# Antibody substitutions against Kribbella YcfA

The target was the putative RNA binding protein YcfA, of the HicA-like mRNA interferase family, from an unclassified Kribbella.

Target sequence, possibly a single domain: MICRLCCLVTRLTLVKAREVIRAIQRAGGTQTRQVGSHRRFRVDYTRPDGSPGIVFTTVPDHGGDIPIGTLASIEKALEPALGKGWLRG

Starting antibody Fv: VH: EVQLLESGPELVRLGASVKVSCKASGYFFTDYALYWVKQSHGKSLEWIGYIISYSGKASYNQKFKGKATLTVDKSSSTAFMHLNSLTSEDSAVYYCARFDKDSPTGEVEAYWGQGTSVTVSS VL: DIVMTQAAPSVPVTPGESVSISCRSSKSLLNKNGKNALYWFLQRPGQSPQLLIYRASNRASGVPDRFSGSGSGTAFTLRISKVEAEDVGVYYCMQHLEPPPTFGGGTKLDVK

This is the structural model for those sequences.
């Protein structure tokens, strides 16, 4: 438990915006717009009922590490398209 | 406020083609998909398909593959439905619609155009 | 395709009375999340359809509380208490469990 928590915290504190953006893009996300340092991404998917699913997230790209809470929010926002744990495992 | 404004009534001849437009306003056009629905006189509603406004990728009800073609023009926030090889069975009112199932609150919303009457004459 | 059946093509009603409209599906509409993928729409004369009820029992935004939905699986009911003149139109159920989504044949609320 302690070791796993330390590993997760260490990984999160080392994560830069560029790494998160790259992960979103490899998973099929595209940037739609940017307001200041905030980049908005979309991921399109097909729901089980055959309808179009579209989810969005915003990544703050101002040169620093992404806070743990923001990283969790990004992961949660894209879960419908990418699955649980798609970003952090 | 979200509005979908469709083109006006069409009277077209058997075997011809028609293009119905749906101009969107009141929201970011590229953030949503748009659906098309057919309602023949005295009959229920039939789902034709949808188009993802951002990518232009469409998905069709099998019944309408080869009959309908969906496109978008992002610069004018307008979706289009093209119907080819018209027969009397294509005479109907056609709606565009935005059907939102991704609300964070779990709410579902639907917005409809006013409908476009297409009449196929011999 | 899932067949949606509304057995009554019309239902007569006097303003102020209550009415129920039935809808059946050829397959259970309960999805893997325990939600019924059943929707109700109203089409007033000369107007576009309007969403009334989503997921069998939830009122859409702006829909009066005299409209209520119930049922699960293959059998669903729309209830309208204290019918008003503006409630005149055709009521459609629709499934969106699997493609293609399909509508019932409609039930006309015939105000006497």

Numbering ran sequentially along each chain. The target site comprised a strand surface bearing Arg33, Arg40 and Arg42, a turn with its flanking strands from Tyr45 to Ile54, and a helical patch around Ala77 and Pro80. Every structure was predicted, and every binding outcome was calculated from those structures rather than measured.

## Trial 1

Heavy Asp31Glu and Tyr32Trp, both in CDR-H1, were disfavored by the calculation. Heavy Asp31 had formed salt bridges with target Arg33 and Arg40 and rested against Phe56, while heavy Tyr32 only grazed target Ile54. The variant could not be placed reliably, so crowding by the larger side chains was only a possibility. The starting design remained the reference, the best design so far.

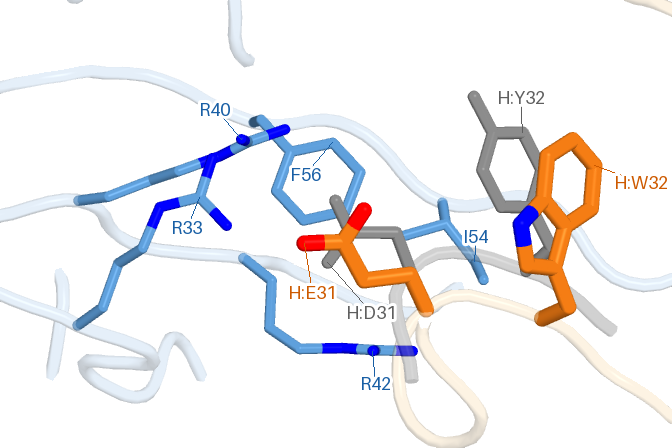
Heavy Asp31Glu and Tyr32Trp, with old side chains in gray, new ones in orange, and target Arg33, Arg40, Ile54 and Phe56 in blue. Only one of the repeated predictions is pictured each time, with dashes for its possible hydrogen bonds; a bond that most other predictions lack is treated as absent in the text.

## Trial 2

Heavy Tyr32His in CDR-H1 and heavy Tyr54Phe in CDR-H2 were predicted to boost binding. Without its hydroxyl, the ring at heavy 54 kept target Thr32 and Arg42 and also reached Thr30, perhaps fitting better against their nonpolar portions. Heavy His32 still only brushed target Ile54, and light His96 lost contact with target Asp49. Both substitutions entered the reference.

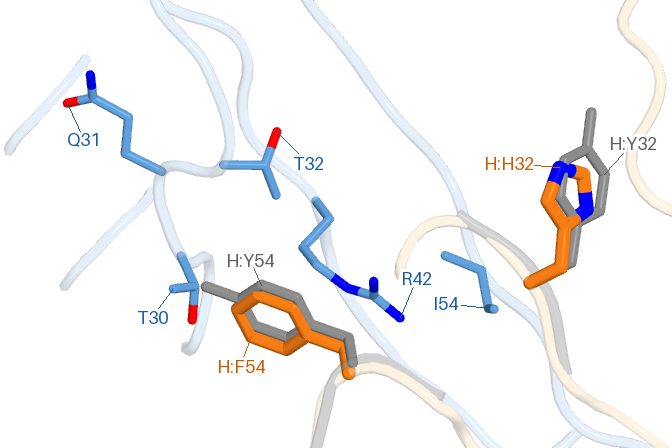
Heavy Tyr54Phe and Tyr32His with target Thr30, Thr32, Arg42 and Ile54.

## Trial 3

For light His96Ser and Pro101Gln, in CDR-L3, the predicted effect was positive. The histidine had leaned on target Ser51, and the proline had no stable contact. Now light Ser96 hydrogen-bonded to target Asp49, and light Gln101 to its backbone, suggesting that this acidic turn suited polar donors. Heavy Lys101 also gained packing and a backbone hydrogen bond with target Arg47, and heavy Asp102 a hydrogen bond to target Tyr45. The pair was carried forward.

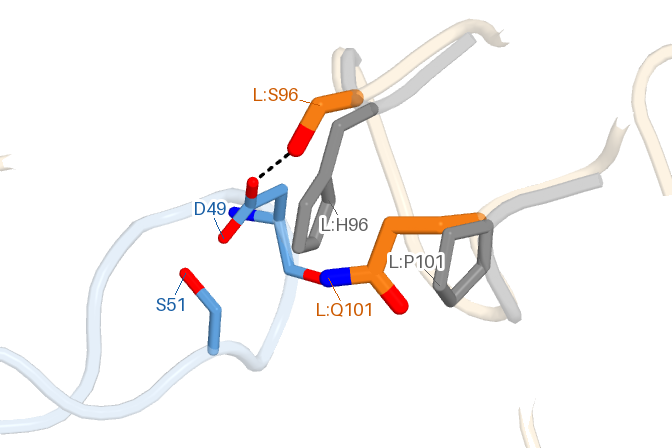
Light His96Ser and Pro101Gln with target Asp49 and Ser51.

## Trial 4

The calculation strongly disfavored heavy Asp102Glu, in CDR-H3, with light Ser96Thr. The longer acid kept target Tyr45 and Arg47 but lost the packing on Gly53 and Ile54 and the hydrogen bond to the Ile54 backbone. Light Thr96 no longer hydrogen-bonded to target Asp49, and heavy Lys101 came away from target Arg47. Similar chemistry apparently could not make up for altered geometry, and the reference stood.

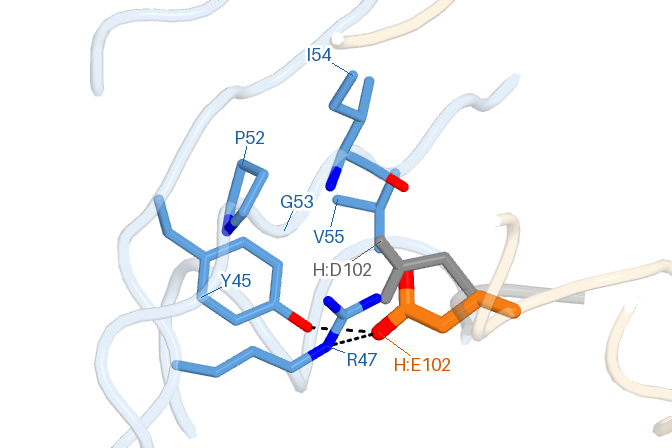
Heavy Asp102Glu with target Tyr45, Arg47, Gly53 and Ile54.

## Trial 5

Heavy Lys101Asp in CDR-H3 and light Gln101Tyr were predicted to diminish binding sharply and were dropped. The lysine had engaged target Arg47 and Ser51 and formed a salt bridge with Asp49, whose backbone the glutamine bonded. No dependable pose emerged. Repulsion between the new acid and target Asp49 was plausible, but the bulky tyrosine could also have contributed.

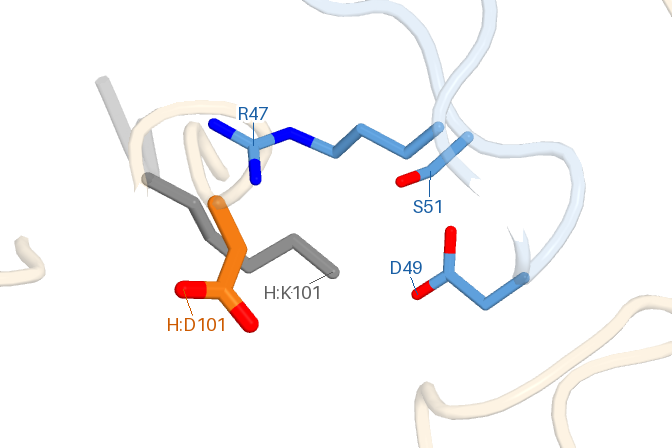
Heavy Lys101Asp laid onto the earlier pose, with target Arg47, Asp49 and Ser51.

## Trial 6

The predicted effect of heavy Lys101Arg and Ser103Asp, both in CDR-H3, was negative. Heavy Arg101 kept the salt bridge to target Asp49 but lost the Ser51 hydrogen bond and brought its positive charge near Arg47. Heavy 103 made no lasting contact before or after, and heavy Asp102 lost its links to target Tyr45, Arg47 and Gly53. Charge repulsion may have unsettled the loop. Neither substitution was kept.

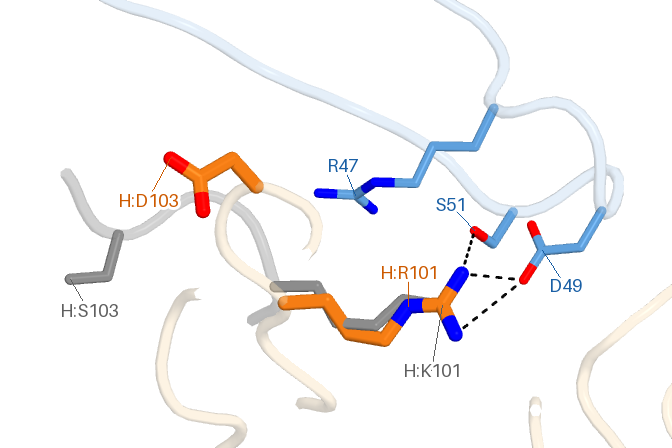
Heavy Lys101Arg and Ser103Asp with target Arg47, Asp49 and Ser51.

## Trial 7

Heavy Tyr50Glu in CDR-H2, with light Ser96Tyr and Glu98Asp in CDR-L3, was strongly disfavored by the calculation. Heavy Tyr50 had hydrogen-bonded to the target Gly50 backbone and lain against Ser51 and Pro52, a double role that glutamate would probably fill poorly. The small light-chain donor to target Asp49 was also replaced, whereas light Glu98 had been peripheral. The variant had no reliable pose and was discarded.

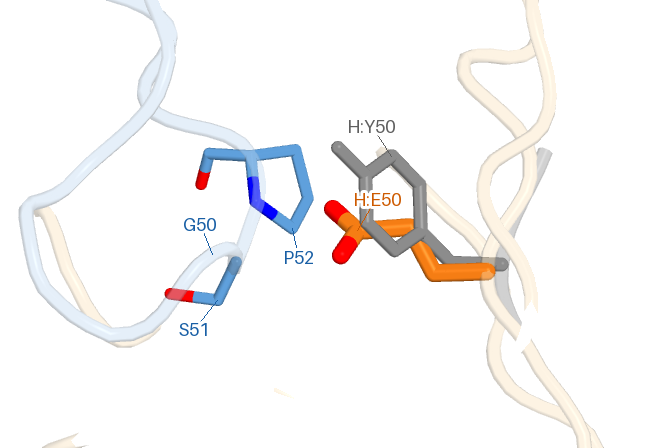
Heavy Tyr50Glu laid onto the earlier pose, with target Gly50, Ser51 and Pro52.

## Trial 8

Heavy Phe54Leu and light Leu97Val left predicted binding about the same. In the reference, heavy Phe54 touched target Thr30 and Arg42; leucine kept only Arg42, suggesting that the ring was dispensable. Light 97, in CDR-L3, skimmed target Pro48 and Asp49 with either side chain. The reference was unchanged.

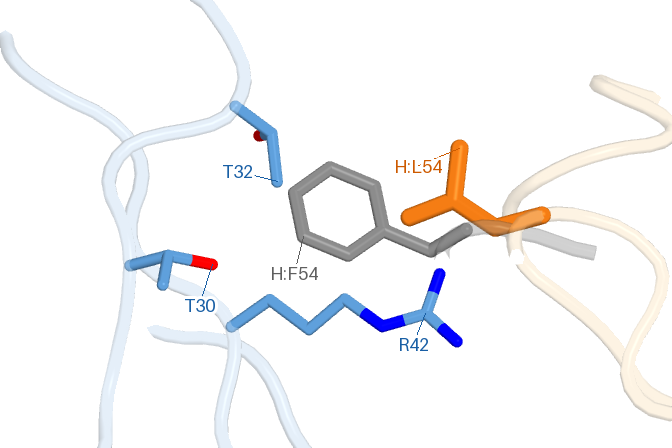
Heavy Phe54Leu with target Thr30, Thr32 and Arg42.

## Trial 9

The calculation was essentially indifferent to heavy Phe28Trp in CDR-H1 with light Pro99Asn in CDR-L3. Either aromatic ring lay against target Arg33. Light Asn99 kept the proline's contact with target Gly50 and made a backbone-to-backbone hydrogen bond with Asp49, but light Gln101 lost its own bond there. Gain and loss may have cancelled, and the reference stayed.

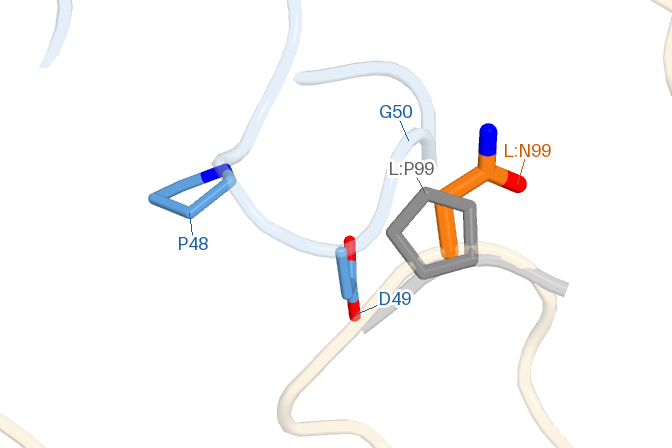
Light Pro99Asn with target Pro48, Asp49 and Gly50.

## Trial 10

Heavy Asp31Asn and Tyr35Asp, in CDR-H1, had a strongly negative predicted effect and were not retained. The first removed the charge that had paired with target Arg33 and Arg40, and the second removed a ring from target Pro52. Either loss could have mattered, and the model offered no trustworthy complex to inspect.

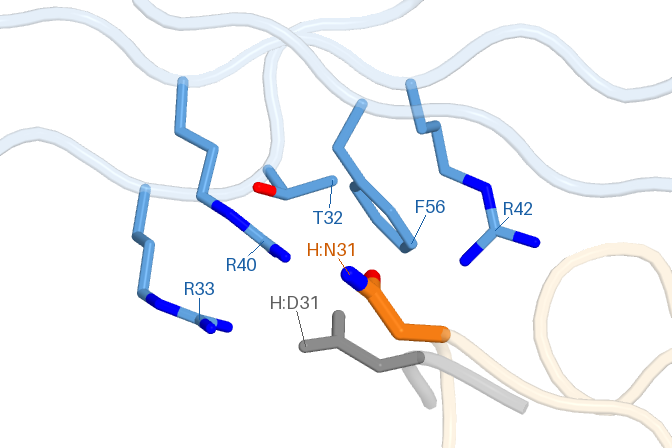
Heavy Asp31Asn laid onto the earlier pose, with target Arg33, Arg40 and Phe56.

## Trial 11

Heavy Ser53Thr, heavy Lys101Tyr and light Gln101Arg were roughly neutral in the calculation. Heavy 53, in CDR-H2, still made no stable contact. Heavy Tyr101 rested on target Arg47 without the lysine's polar bonds, and light Arg101 touched target Asp49 without the backbone hydrogen bond. Heavy Tyr35 gained target Ser51, while heavy Asp102 shifted its packing from target Gly53 and Ile54 to Val55. The lysine's salt bridge thus seemed replaceable in this combination, though the reference was retained.

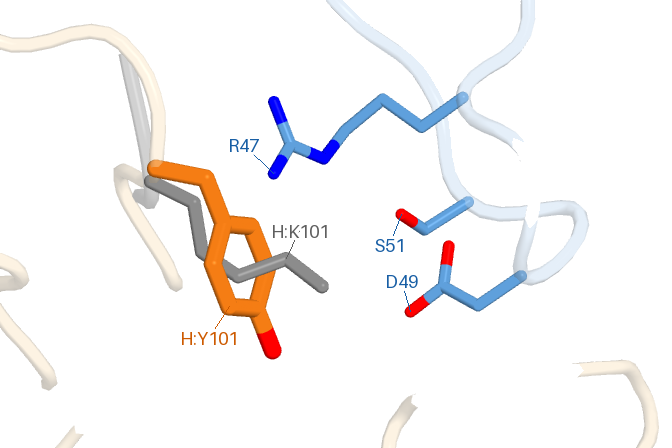
Heavy Lys101Tyr with target Arg47, Asp49 and Ser51.

## Trial 12

Heavy Asp31Phe and Asp102Leu were predicted to diminish binding greatly. The first acid had paired with target Arg33 and Arg40, and the second with Arg47. Hydrophobic side chains could supply none of those salt bridges, a likely reason why no convincing pose was found. The reference stood.

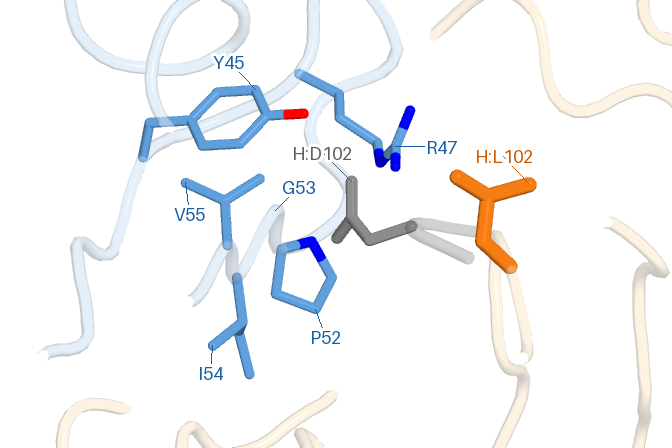
Heavy Asp102Leu laid onto the earlier pose, with target Tyr45, Arg47 and Ile54.

## Trial 13

For heavy Tyr50Leu, heavy Lys101Tyr and light Gln101Ser, the predicted effect was strongly negative. The replaced residues had held the target turn from Arg47 to Pro52, and the variant's placement was uncertain. Because heavy Lys101Tyr had been tolerated in trial 11, suspicion fell on the loss of heavy Tyr50 or the short serine at light 101. None was adopted.

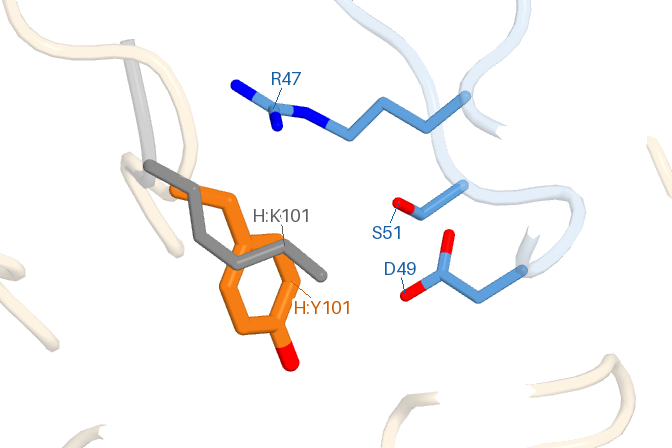
Heavy Lys101Tyr laid onto the earlier pose, with target Arg47, Asp49 and Ser51.

## Trial 14

Heavy Lys101Gly with light Ser96Thr was heavily disfavored by the calculation and set aside. Both original side chains had bonded to target Asp49, and no reliable pose remained. Glycine may have loosened CDR-H3, while the branched threonine may have fitted poorly, as trial 4 also suggested.

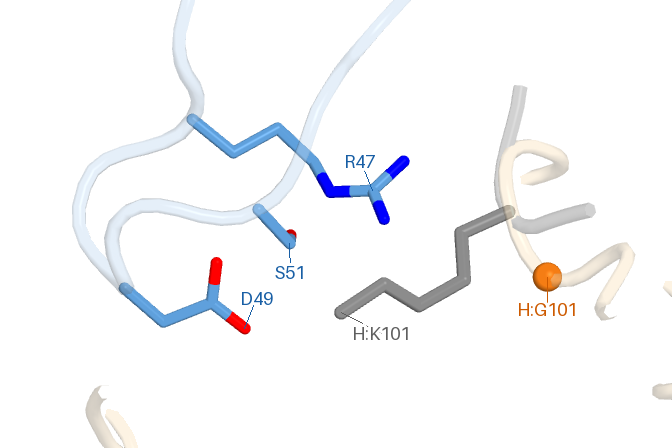
Heavy Lys101Gly with target Arg47, Asp49 and Ser51.

## Trial 15

Heavy Ala33Tyr in CDR-H1 and light Ser96Asn were predicted to diminish binding severely. The alanine had sat against target Pro52, possibly leaving no room for a ring, and asparagine may have missed the serine's hydrogen bond to target Asp49. The complex was too uncertain to confirm either idea, and the reference was kept.

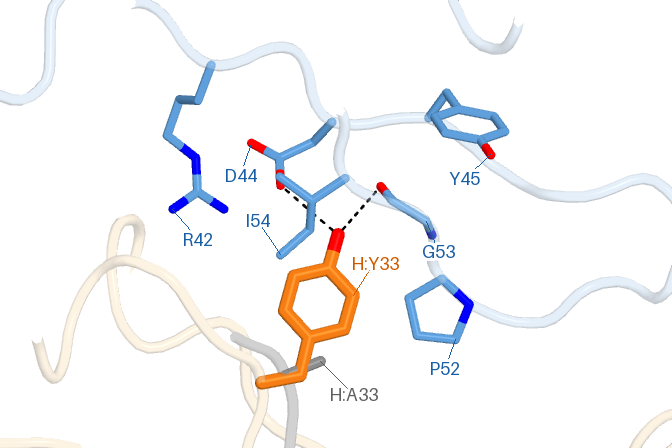
Heavy Ala33Tyr with target Arg42, Pro52, Gly53 and Ile54.

## Trial 16

The calculation strongly disfavored heavy Asp31Phe with Asp102Ser. As in trial 12, the acids facing target Arg33, Arg40 and Arg47 were gone and no credible pose formed. A small polar residue at heavy 102 did not rescue the combination, which was dropped.

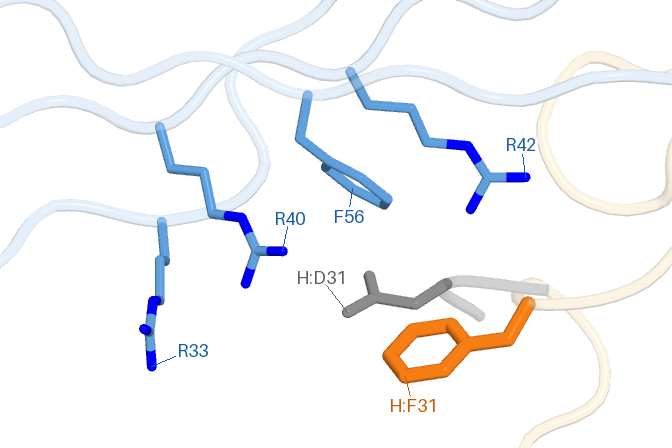
Heavy Asp31Phe with target Arg33, Arg40, Arg42 and Phe56.

## Trial 17

Heavy Phe28Tyr and Tyr35Leu had a negative predicted effect. Heavy Tyr28 preserved the contact with target Arg33, but heavy Leu35 no longer reached target Pro52. Heavy Tyr50 lost its hydrogen bond to target Gly50, although light Gln101 gained one to target Asp49. Looser packing around the proline seemed the likeliest cause, and the reference remained.

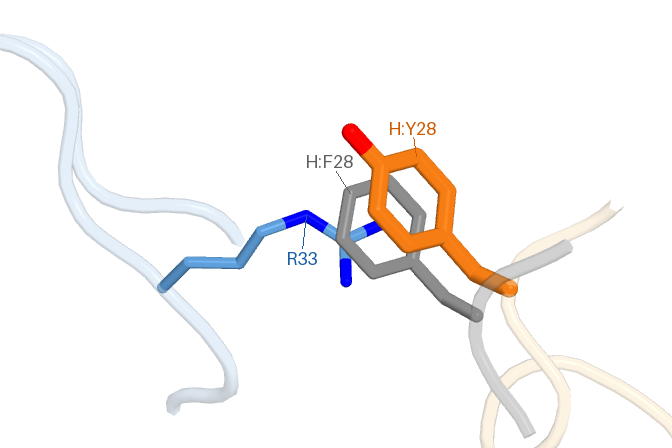
Heavy Phe28Tyr with target Arg33.

## Trial 18

Heavy Ser103Asp and Pro104Arg in CDR-H3, with light Asn33Asp in CDR-L1, were favored by the calculation. None of these positions had made a stable contact. Heavy Asp103 now took over the bonds to target Tyr45 and Arg47 from heavy Asp102 and touched target Pro80, while heavy Arg104 lay against target Ala77 and Pro80. Light Asp33 still lacked a steady partner, so contacts could not explain any role it had.

Heavy Asp103 had not engaged in trial 6, so removing the neighboring proline may have let the loop rearrange. The variant became the reference.

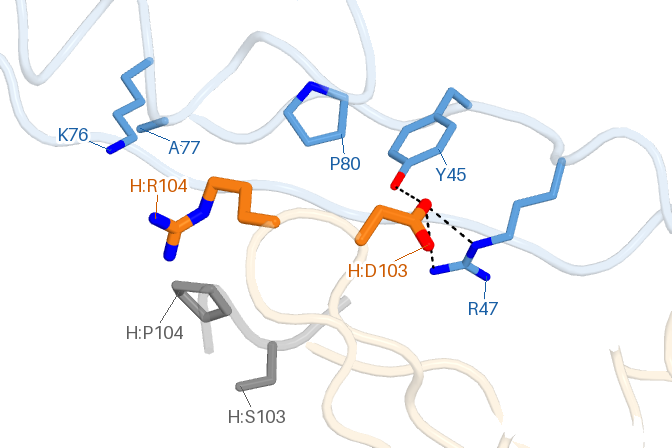
Heavy Ser103Asp and Pro104Arg, with the old binder laid onto the new pose, beside target Tyr45, Arg47, Ala77 and Pro80.

## The resulting design

The trial 18 design was the best overall, with a confidently modelled interface and predicted binding far better than at the start. It carried heavy Tyr32His, Tyr54Phe, Ser103Asp and Pro104Arg, and light Asn33Asp, His96Ser and Pro101Gln.

Final sequence: VH: EVQLLESGPELVRLGASVKVSCKASGYFFTDHALYWVKQSHGKSLEWIGYIISFSGKASYNQKFKGKATLTVDKSSSTAFMHLNSLTSEDSAVYYCARFDKDDRTGEVEAYWGQGTSVTVSS VL: DIVMTQAAPSVPVTPGESVSISCRSSKSLLNKDGKNALYWFLQRPGQSPQLLIYRASNRASGVPDRFSGSGSGTAFTLRISKVEAEDVGVYYCMQSLEPPQTFGGGTKLDVK

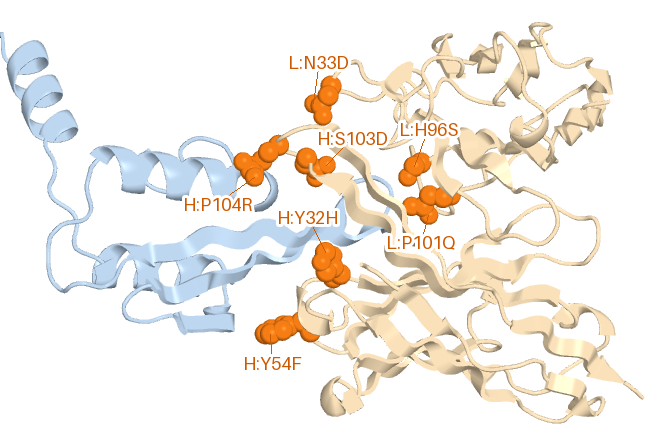
The final complex, with the target in pale blue, the binder in pale orange, and side chains changed from the start as orange spheres.

## What the predictions favored

Substitutions always came in groups, so preferences at single positions were inferred. The predictions favored aspartates facing the target's arginines: heavy 31 for target Arg33 and Arg40, and heavy 102 or 103 for target Arg47 and nearby Tyr45. Target Asp49 suited hydrogen-bond donors, namely light Ser96, light Gln101 and heavy Lys101, although the last two could be exchanged together for arginine and tyrosine.

Around target Pro52, the calculation preferred a small heavy Ala33 alongside aromatic heavy Tyr35 and Tyr50. A long arginine at heavy 104 extended the modelled interface onto the target helix. Other positions were more forgiving, with tryptophan tolerated at heavy 28, leucine at heavy 54 and asparagine at light 99.

The predictions argued against combinations that neutralized or lengthened the contacting aspartates, stripped the rings from target Pro52, enlarged heavy 33 or light 96, or put an acid or glycine at heavy 101.